Interviewer: The target is the Tir chaperone protein CesT from Vibrio mangrovi.

Target sequence: MLHHQQIRSMIERQLSHPGLFDSSGKACYQNPDGHGCFLWIPEGEPVIYIYGCLLDIEPRVDGQLLAHALALNLEREMSGSGAIALNTQTHQLVFRMTYPVQRDTNITPLITQFLNRLVQLRQELQQGRGGRGKPSSGRERQTVPVFLQSGSLAWLHQTD

Starting minibinder: MKEIEKEFRRAYRKALKTGRPEDRSFTTNSFAFKLGEGKSEEEQLKIYEMLKKIAEKIEKEARQ

Predicted structure:
């Protein structure tokens, strides 16, 4: 079983990014094409979570979009490893994937797979939205955005 | 903090020029990540809201 520090060192080496992960095992990563995601390696589990923002939303006007996101959560690729969630404090829809990490794990194709899926989901949700303008206002704090406490995917902007 | 805020403005304006909403969102989220390291959840949310306000001002300026 790989320990937390071994996983961090392995991934930092593979991405040629020493110091990518902070002290809590979280990182912000951007590939050469400019597409970005967030990574989290928890203590005590040989896994990596990969997170990406799908859309900024306004809950009072984007109800159908939220319903669509919930429906997508029932699709096969979401069972056990993928999830779409709403961060109610920042009004962001977030996509998370969970990947087991072993000594032979290569993170680069996993990030590529994740980013491709993120783009696909974003396009699918935007089709249902009808090309609306970006929501201009945020909502009041509604839930604790604690990454570990809620199990939520919505932690990307709540770093530190 | 002020120097990072200036860096955010430059990065956000650059992301705005790409025309892709995800580039702007990632810019805001990545700077909130950096600035919020080691802070409480309430401080993290305050940082995010501050960056969102700056971003909204930049977008309003770009529409003029």
């Amino acid at each position: 079983m790989l320990h937390h520090q071994q996983i961090r060192s392995m991934i930092e080496r593979q991405l040629s990014h020493p110091g990518l992960f902070d002290s809590s095992g979280k990182a912000c990563y951007q590939n050469p094409d400019g597409h970005g995601c967030f990574l989290w390696i928890p203590e005590g589990e040989p896994v990596i979570y990969i997170y990406g923002c799908l859309l900024d939303i306004e809950p009072r006007v984007d109800g159908q979009l939220l319903a669509h996101a919930l429906a997508l959560n029932l699709e096969r690729e979401m069972s056990g490893s993928g999830a779409i969630a709403l961060n109610t404090q920042t009004h962001q829809l977030v996509f998370r994937m969970t990947y087991p990490v072993q000594r032979d794990t290569n993170i680069t194709p996993l990030i590529t797979q994740f980013l491709n899926r993120l783009v696909q989901l974003r396009q699918e949700l935007q089709q249902g939205r009808g090309g609306r303008g970006k929501p201009s206002s945020g909502r009041e704090r509604q839930t604790v955005p604690v990454f570990l406490q809620s199990g939520s995917l919505a932690w990307l902007h709540q770093t530190d | 903090m002020k120097e990072i805020e200036k860096e955010f403005r430059r990065a956000y304006r650059k992301a705005l020029k790409t025309g892709r909403p995800e580039d702007r969102s990632f810019t805001t989220n990545s700077f909130a990540f950096k600035l919020g390291e080691g802070k409480s959840e309430e401080e993290q949310l305050k940082i995010y809201e501050m960056l969102k306000k700056i971003a909204e001002k930049i977008e309003k300026e770009a529409r003029q």

All structures and binding outcomes here are predicted from modeled complexes, not measured.

The first mutant changes binder Gln44 to Glu, in helix 3, where Gln has no lasting target contact. Is that likely to strengthen binding?

Designer: Yes, the predicted gain is large, and this becomes the working design. The binder repositions, but Glu44 makes no lasting contact either, so contacts don't explain the gain.

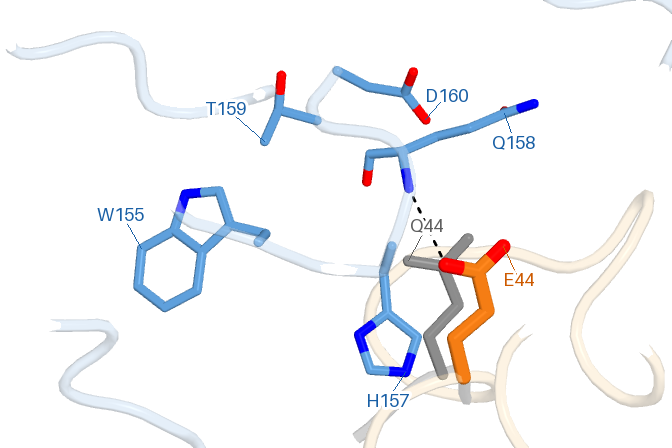
Gln44 to Glu near target Trp155 and His157 through Asp160, with the old side chain gray, the new orange and target residues blue. The close-ups each come from a single predicted structure, whose polar contacts are dashed; the text counts only contacts that most of the models share.

Interviewer: Binder Asn29, in helix 2, touches target Phe38 and hydrogen-bonds to Gln92. Good or bad for binding: Asn29 to Phe?

Designer: Bad, by a wide predicted margin. No reliable pose emerges. The ring cannot replace the amide's hydrogen bond and may be too bulky.

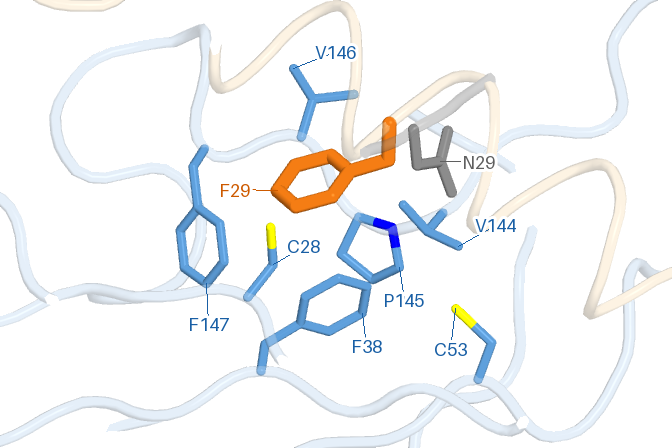
Asn29 to Phe, with target Cys28, Phe38 and Cys53.

Interviewer: Binder Ser25, also in helix 2, hydrogen-bonds to target Asp56. Does Ser25 to Thr outperform the working design?

Designer: It is predicted to, and it carries forward. Thr keeps that bond and adds contact with target Cys53, probably through its extra methyl.

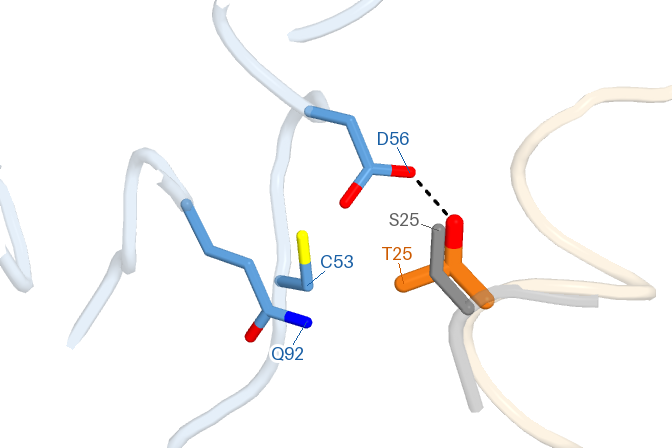
Ser25 to Thr, with target Cys53, Asp56 and Gln92.

Interviewer: Binder Phe33, in helix 2, lies against target Lys26, Ala27, Cys28 and Phe38, while binder Glu49, in helix 3, has no regular partner. Are Phe33 to Met and Glu49 to Tyr together tolerated without losing affinity?

Designer: Yes, predicted affinity even improves, and both stay. Met covers the same patch, while Tyr touches target Gln89 and hydrogen-bonds to its backbone. Binder Arg20 gains hydrogen bonds to target His35 and the Asp33 backbone, and binder Glu22 forms a salt bridge with target Arg122. Neither change can be credited alone.

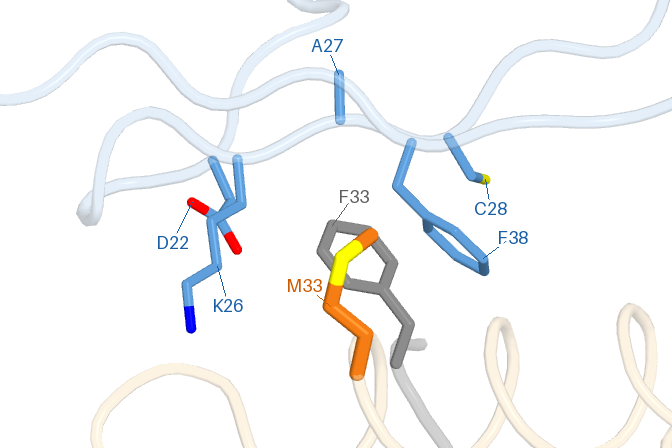
Phe33 to Met, with target Lys26, Ala27, Cys28 and Phe38.

Interviewer: Binder Thr25 meets target Cys53 and Asp56, and its neighbor Phe26 nestles among target Cys28, Gln30, Gly36, Cys37 and Phe38. Are Thr25 to His and Phe26 to Ile likely to strengthen binding?

Designer: No, they probably weaken it greatly, leaving no trustworthy pose. His may crowd a small site, or branched Ile may fit poorly where a flat ring lay.

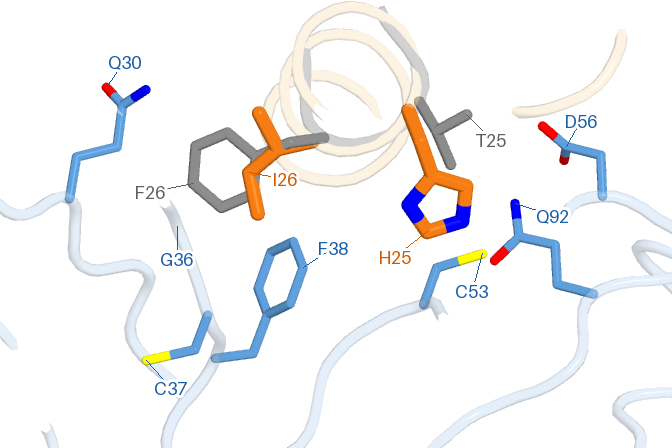
Thr25 to His and Phe26 to Ile, overlaid on the earlier pose, with target Gln30, Phe38, Cys53 and Asp56.

Interviewer: Binder Glu37, in a loop, touches the like-charged target Asp22 and hydrogen-bonds to Ser23. Good or bad: Glu37 to His with Phe26 to Ala?

Designer: Very bad, in the prediction. The pose moves, Ala loses the ring's contacts, and His retains only Asp22. Binder Arg20 loses its hydrogen bonds, and Met33 leaves target Lys26. Removing the ring is a plausible cause, though not isolated.

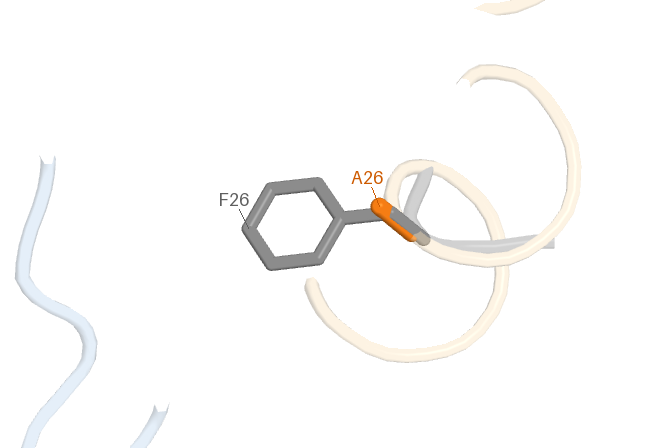
Phe26 to Ala, with the old binder overlaid on the new pose and no target residue near enough to draw.

Interviewer: Binder Leu45, in helix 3, rests against target Gln89. Does Leu45 to Gln with Phe26 to Leu outperform the working design?

Designer: No, it is predicted to underperform badly, with no dependable pose. Leu may not replace the ring's broad surface, but Gln also sacrifices a hydrophobic side chain.

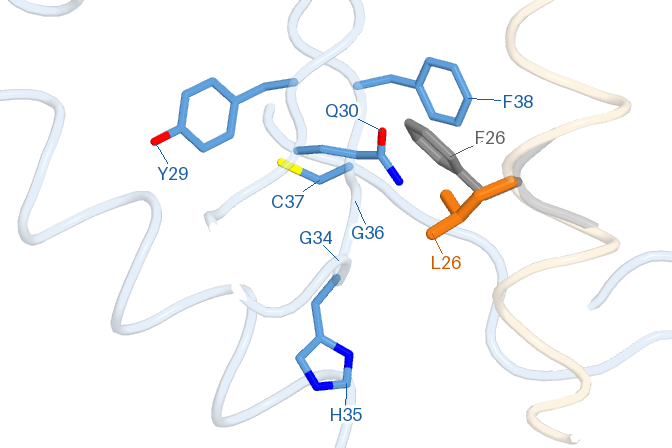
Phe26 to Leu, overlaid on the earlier pose, with target Gln30, Gly36, Cys37 and Phe38.

Interviewer: Is binder Thr25 to Ala tolerated, at the site beside target Cys53 and Asp56?

Designer: No, predicted affinity falls. Ala still touches Cys53 but cannot hydrogen-bond to Asp56, suggesting the hydroxyl matters. Binder Arg20 also loses its bond to the target Asp33 backbone.

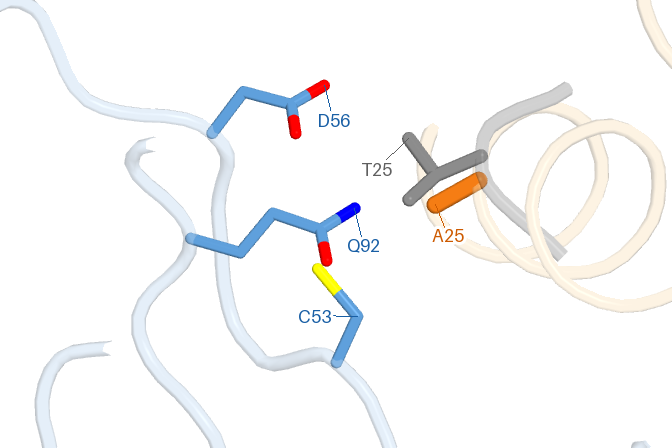
Thr25 to Ala, with target Cys53, Asp56 and Gln92.

Interviewer: Binder Tyr48, in helix 3, touches target Thr90 and hydrogen-bonds to Gln92. Is Tyr48 to Phe with Phe26 to Met likely to strengthen binding?

Designer: No, a large loss is predicted, with an altered pose. Met reaches target Gly36, Cys37 and Phe38 but misses Cys28 and Gln30. Phe48 keeps only Thr90, and binder Arg20 loses its bond to target His35. Poorer coverage at position 26 may be responsible.

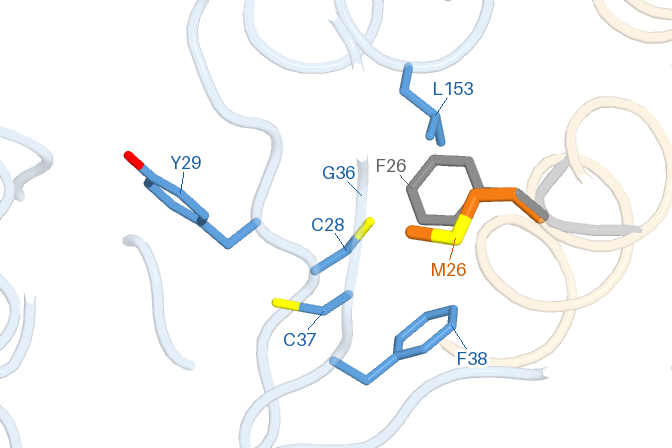
Phe26 to Met, with the old binder overlaid on the new pose, and target Cys28, Gly36, Cys37 and Phe38.

Interviewer: Binder Asn29 still meets target Phe38 and Gln92. Good or bad in the current working design: Asn29 to Phe?

Designer: Again predicted to be very bad. The ring touches target Phe38, Cys53, Thr90 and Gln92, but the binder shifts. Although its Arg20 now leans on target His35, its Thr25 loses the Asp56 bond, and its Ser30 and Met33 leave Phe38. The bulk seems to displace neighboring contacts.

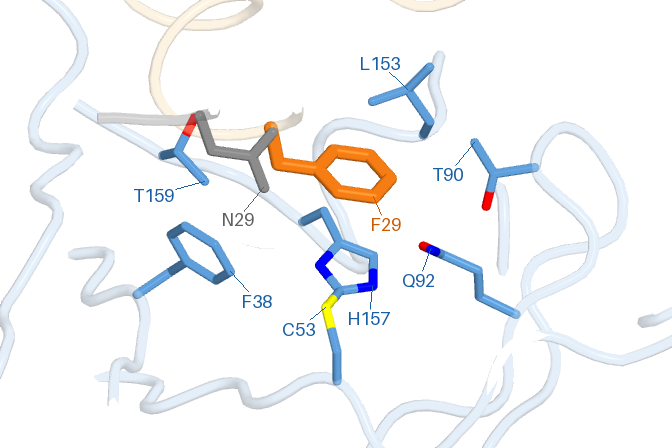
Asn29 to Phe, with target Phe38, Cys53, Thr90 and Gln92.

Interviewer: Binder Glu37 contacts target Asp22 and Ser23, and binder Tyr49 engages target Gln89. Does Glu37 to Lys with Tyr49 to Leu outperform the working design?

Designer: No, it is predicted to underperform. Lys touches Asp22 without forming a salt bridge and drops Ser23. Leu loses Gln89, and binder Arg20's hydrogen bonds disappear. Either change could be responsible.

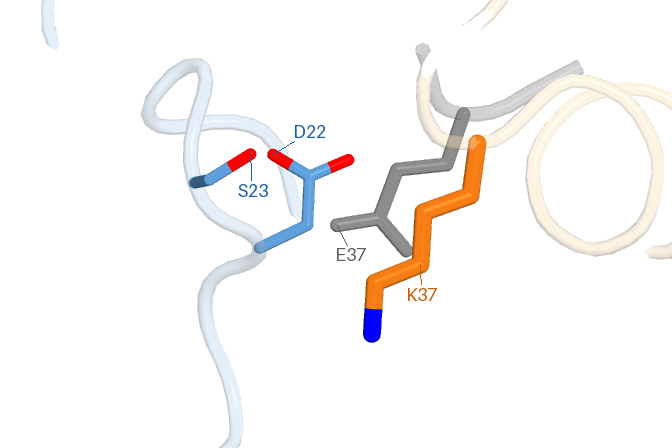
Glu37 to Lys, with target Asp22 and Ser23.

Interviewer: Is binder Glu37 to Ser tolerated on its own?

Designer: Yes, with predicted affinity about unchanged, so the working design keeps Glu. Ser hydrogen-bonds to target Asp22 instead of Ser23. That new bond and relief from charge repulsion may offset what is lost.

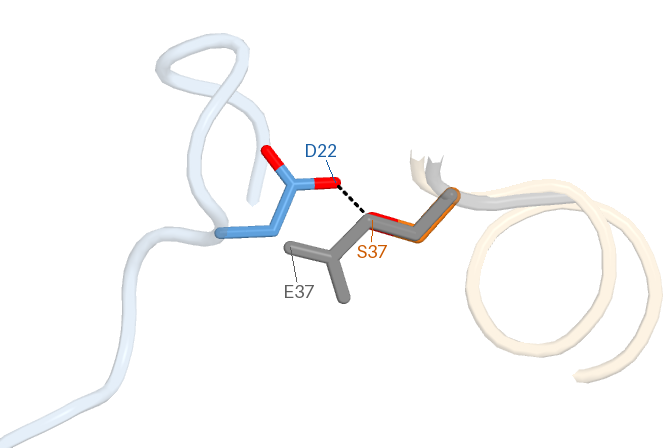
Glu37 to Ser, with the old binder overlaid on the new pose, and target Asp22.

Interviewer: Is binder Tyr48 to Phe alone, beside target Thr90 and Gln92, likely to strengthen binding?

Designer: No, it is probably neutral, and Tyr stays. Phe keeps Thr90, and the Gln92 bond appears dispensable. That points to Phe26 to Met as the main trouble in their earlier pairing.

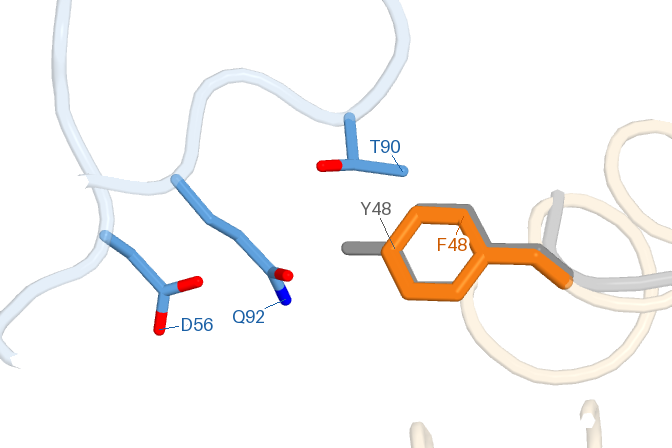
Tyr48 to Phe, with target Asp56, Thr90 and Gln92.

Interviewer: Binder Glu22, in helix 2, lies against target Arg122 and forms a salt bridge with it. Good or bad: Glu22 to Ala?

Designer: Neither, in the prediction, so Glu remains. Ala still touches Arg122, and binder Arg20 trades its hydrogen bond to target His35 for simple contact. The salt bridge apparently adds little.

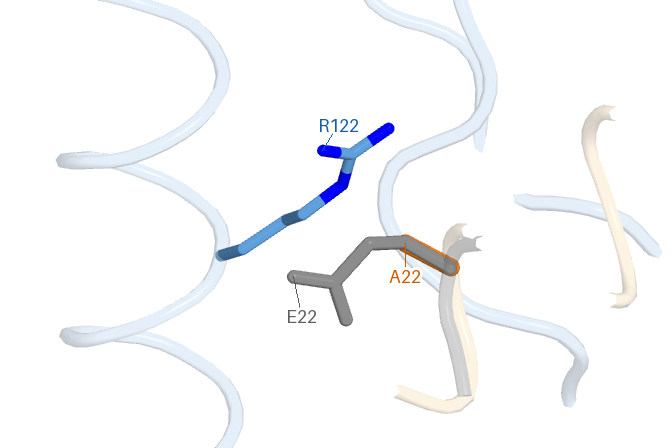
Glu22 to Ala, with target Arg122.

Interviewer: Does binder Glu22 to Trp outperform the working design?

Designer: No, predicted binding is weaker. Trp reaches target Leu55, Arg122 and Gln126, but binder Arg20 loses its hydrogen bonds. The large ring may disturb the nearby loop's fit.

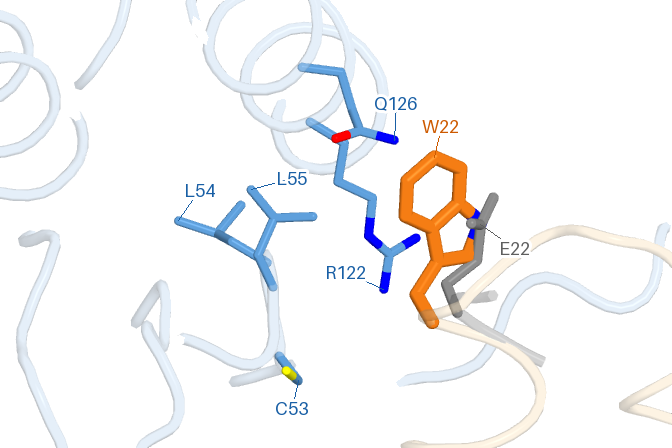
Glu22 to Trp, with target Leu55, Arg122 and Gln126.

Interviewer: Is binder Tyr48 to His tolerated beside target Thr90 and Gln92?

Designer: Yes, predicted affinity holds about level, and Tyr is retained. His keeps Thr90, although the Gln92 bond and binder Arg20's bond to target His35 go. A ring against Thr90 seems sufficient.

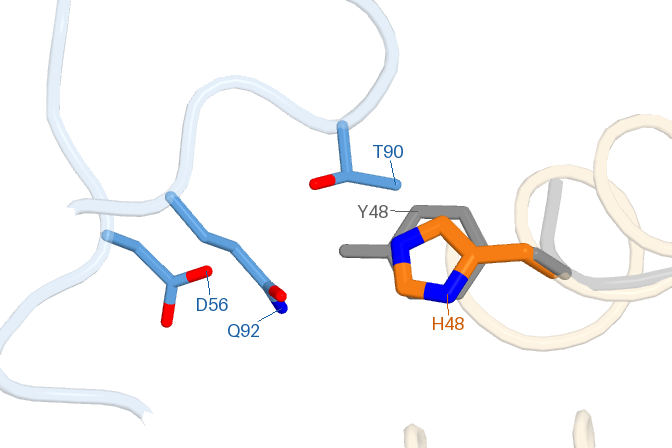
Tyr48 to His, with target Asp56, Thr90 and Gln92.

Interviewer: Is binder Glu22 to Asp, opposite target Arg122, likely to strengthen binding?

Designer: No, it probably weakens it greatly, although the salt bridge survives. Binder Arg20 loses its bond to target His35, but neutral mutants lose that too, so contacts don't explain the drop. Asp favors helices less than Glu or Ala, which might contribute.

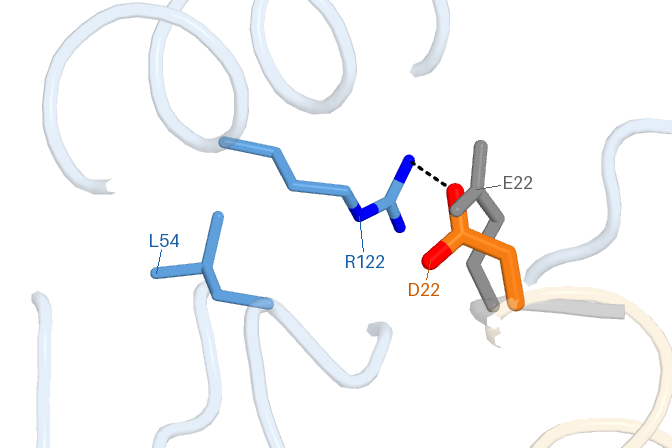
Glu22 to Asp, with target Leu54 and Arg122.

Interviewer: Which design is best overall?

Designer: The one carrying Gln44 to Glu, Ser25 to Thr, Phe33 to Met and Glu49 to Tyr. It is predicted to bind far better than the start, with a confidently modeled interface.

Final sequence: MKEIEKEFRRAYRKALKTGRPEDRTFTTNSFAMKLGEGKSEEEELKIYYMLKKIAEKIEKEARQ

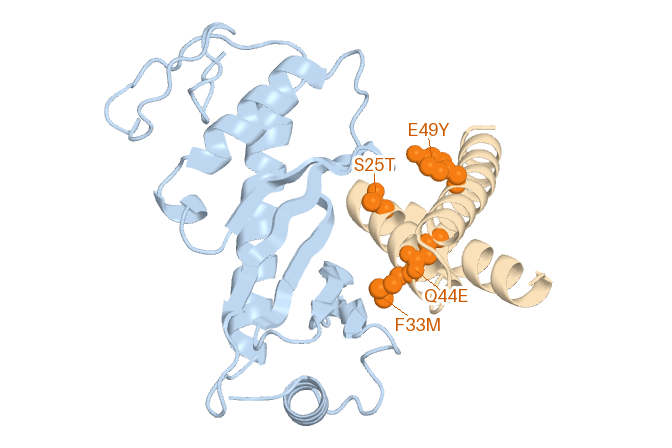
The final complex, with the target pale blue, the binder pale orange and side chains differing from the start as orange spheres.

Interviewer: What does this target want from a binder?

Designer: The predictions favor a close-fitting helix 2: small, hydroxyl-bearing Thr25 against target Cys53 and Asp56, compact, polar Asn29 by target Phe38 and Gln92, and aromatic Phe26 over target Cys28, Gln30 and Gly36 through Phe38. Every mutant replacing that ring fares much worse, though each carries another change.

Binder Met33 and Tyr49 are favored as a pair, meeting the target's Lys26 to Cys28 stretch and Gln89 respectively, while binder Arg20 reaches target Asp33 and His35. Glu44 is favored without an evident partner.

Binder position 48 accepts Tyr, Phe or His against target Thr90, position 37 accepts Glu or Ser, and position 22 accepts Glu or Ala. The predictions argue against Phe at 29, Ala at 25, and Trp or especially Asp at 22, and against adding bulk that gains contacts at its neighbors' expense.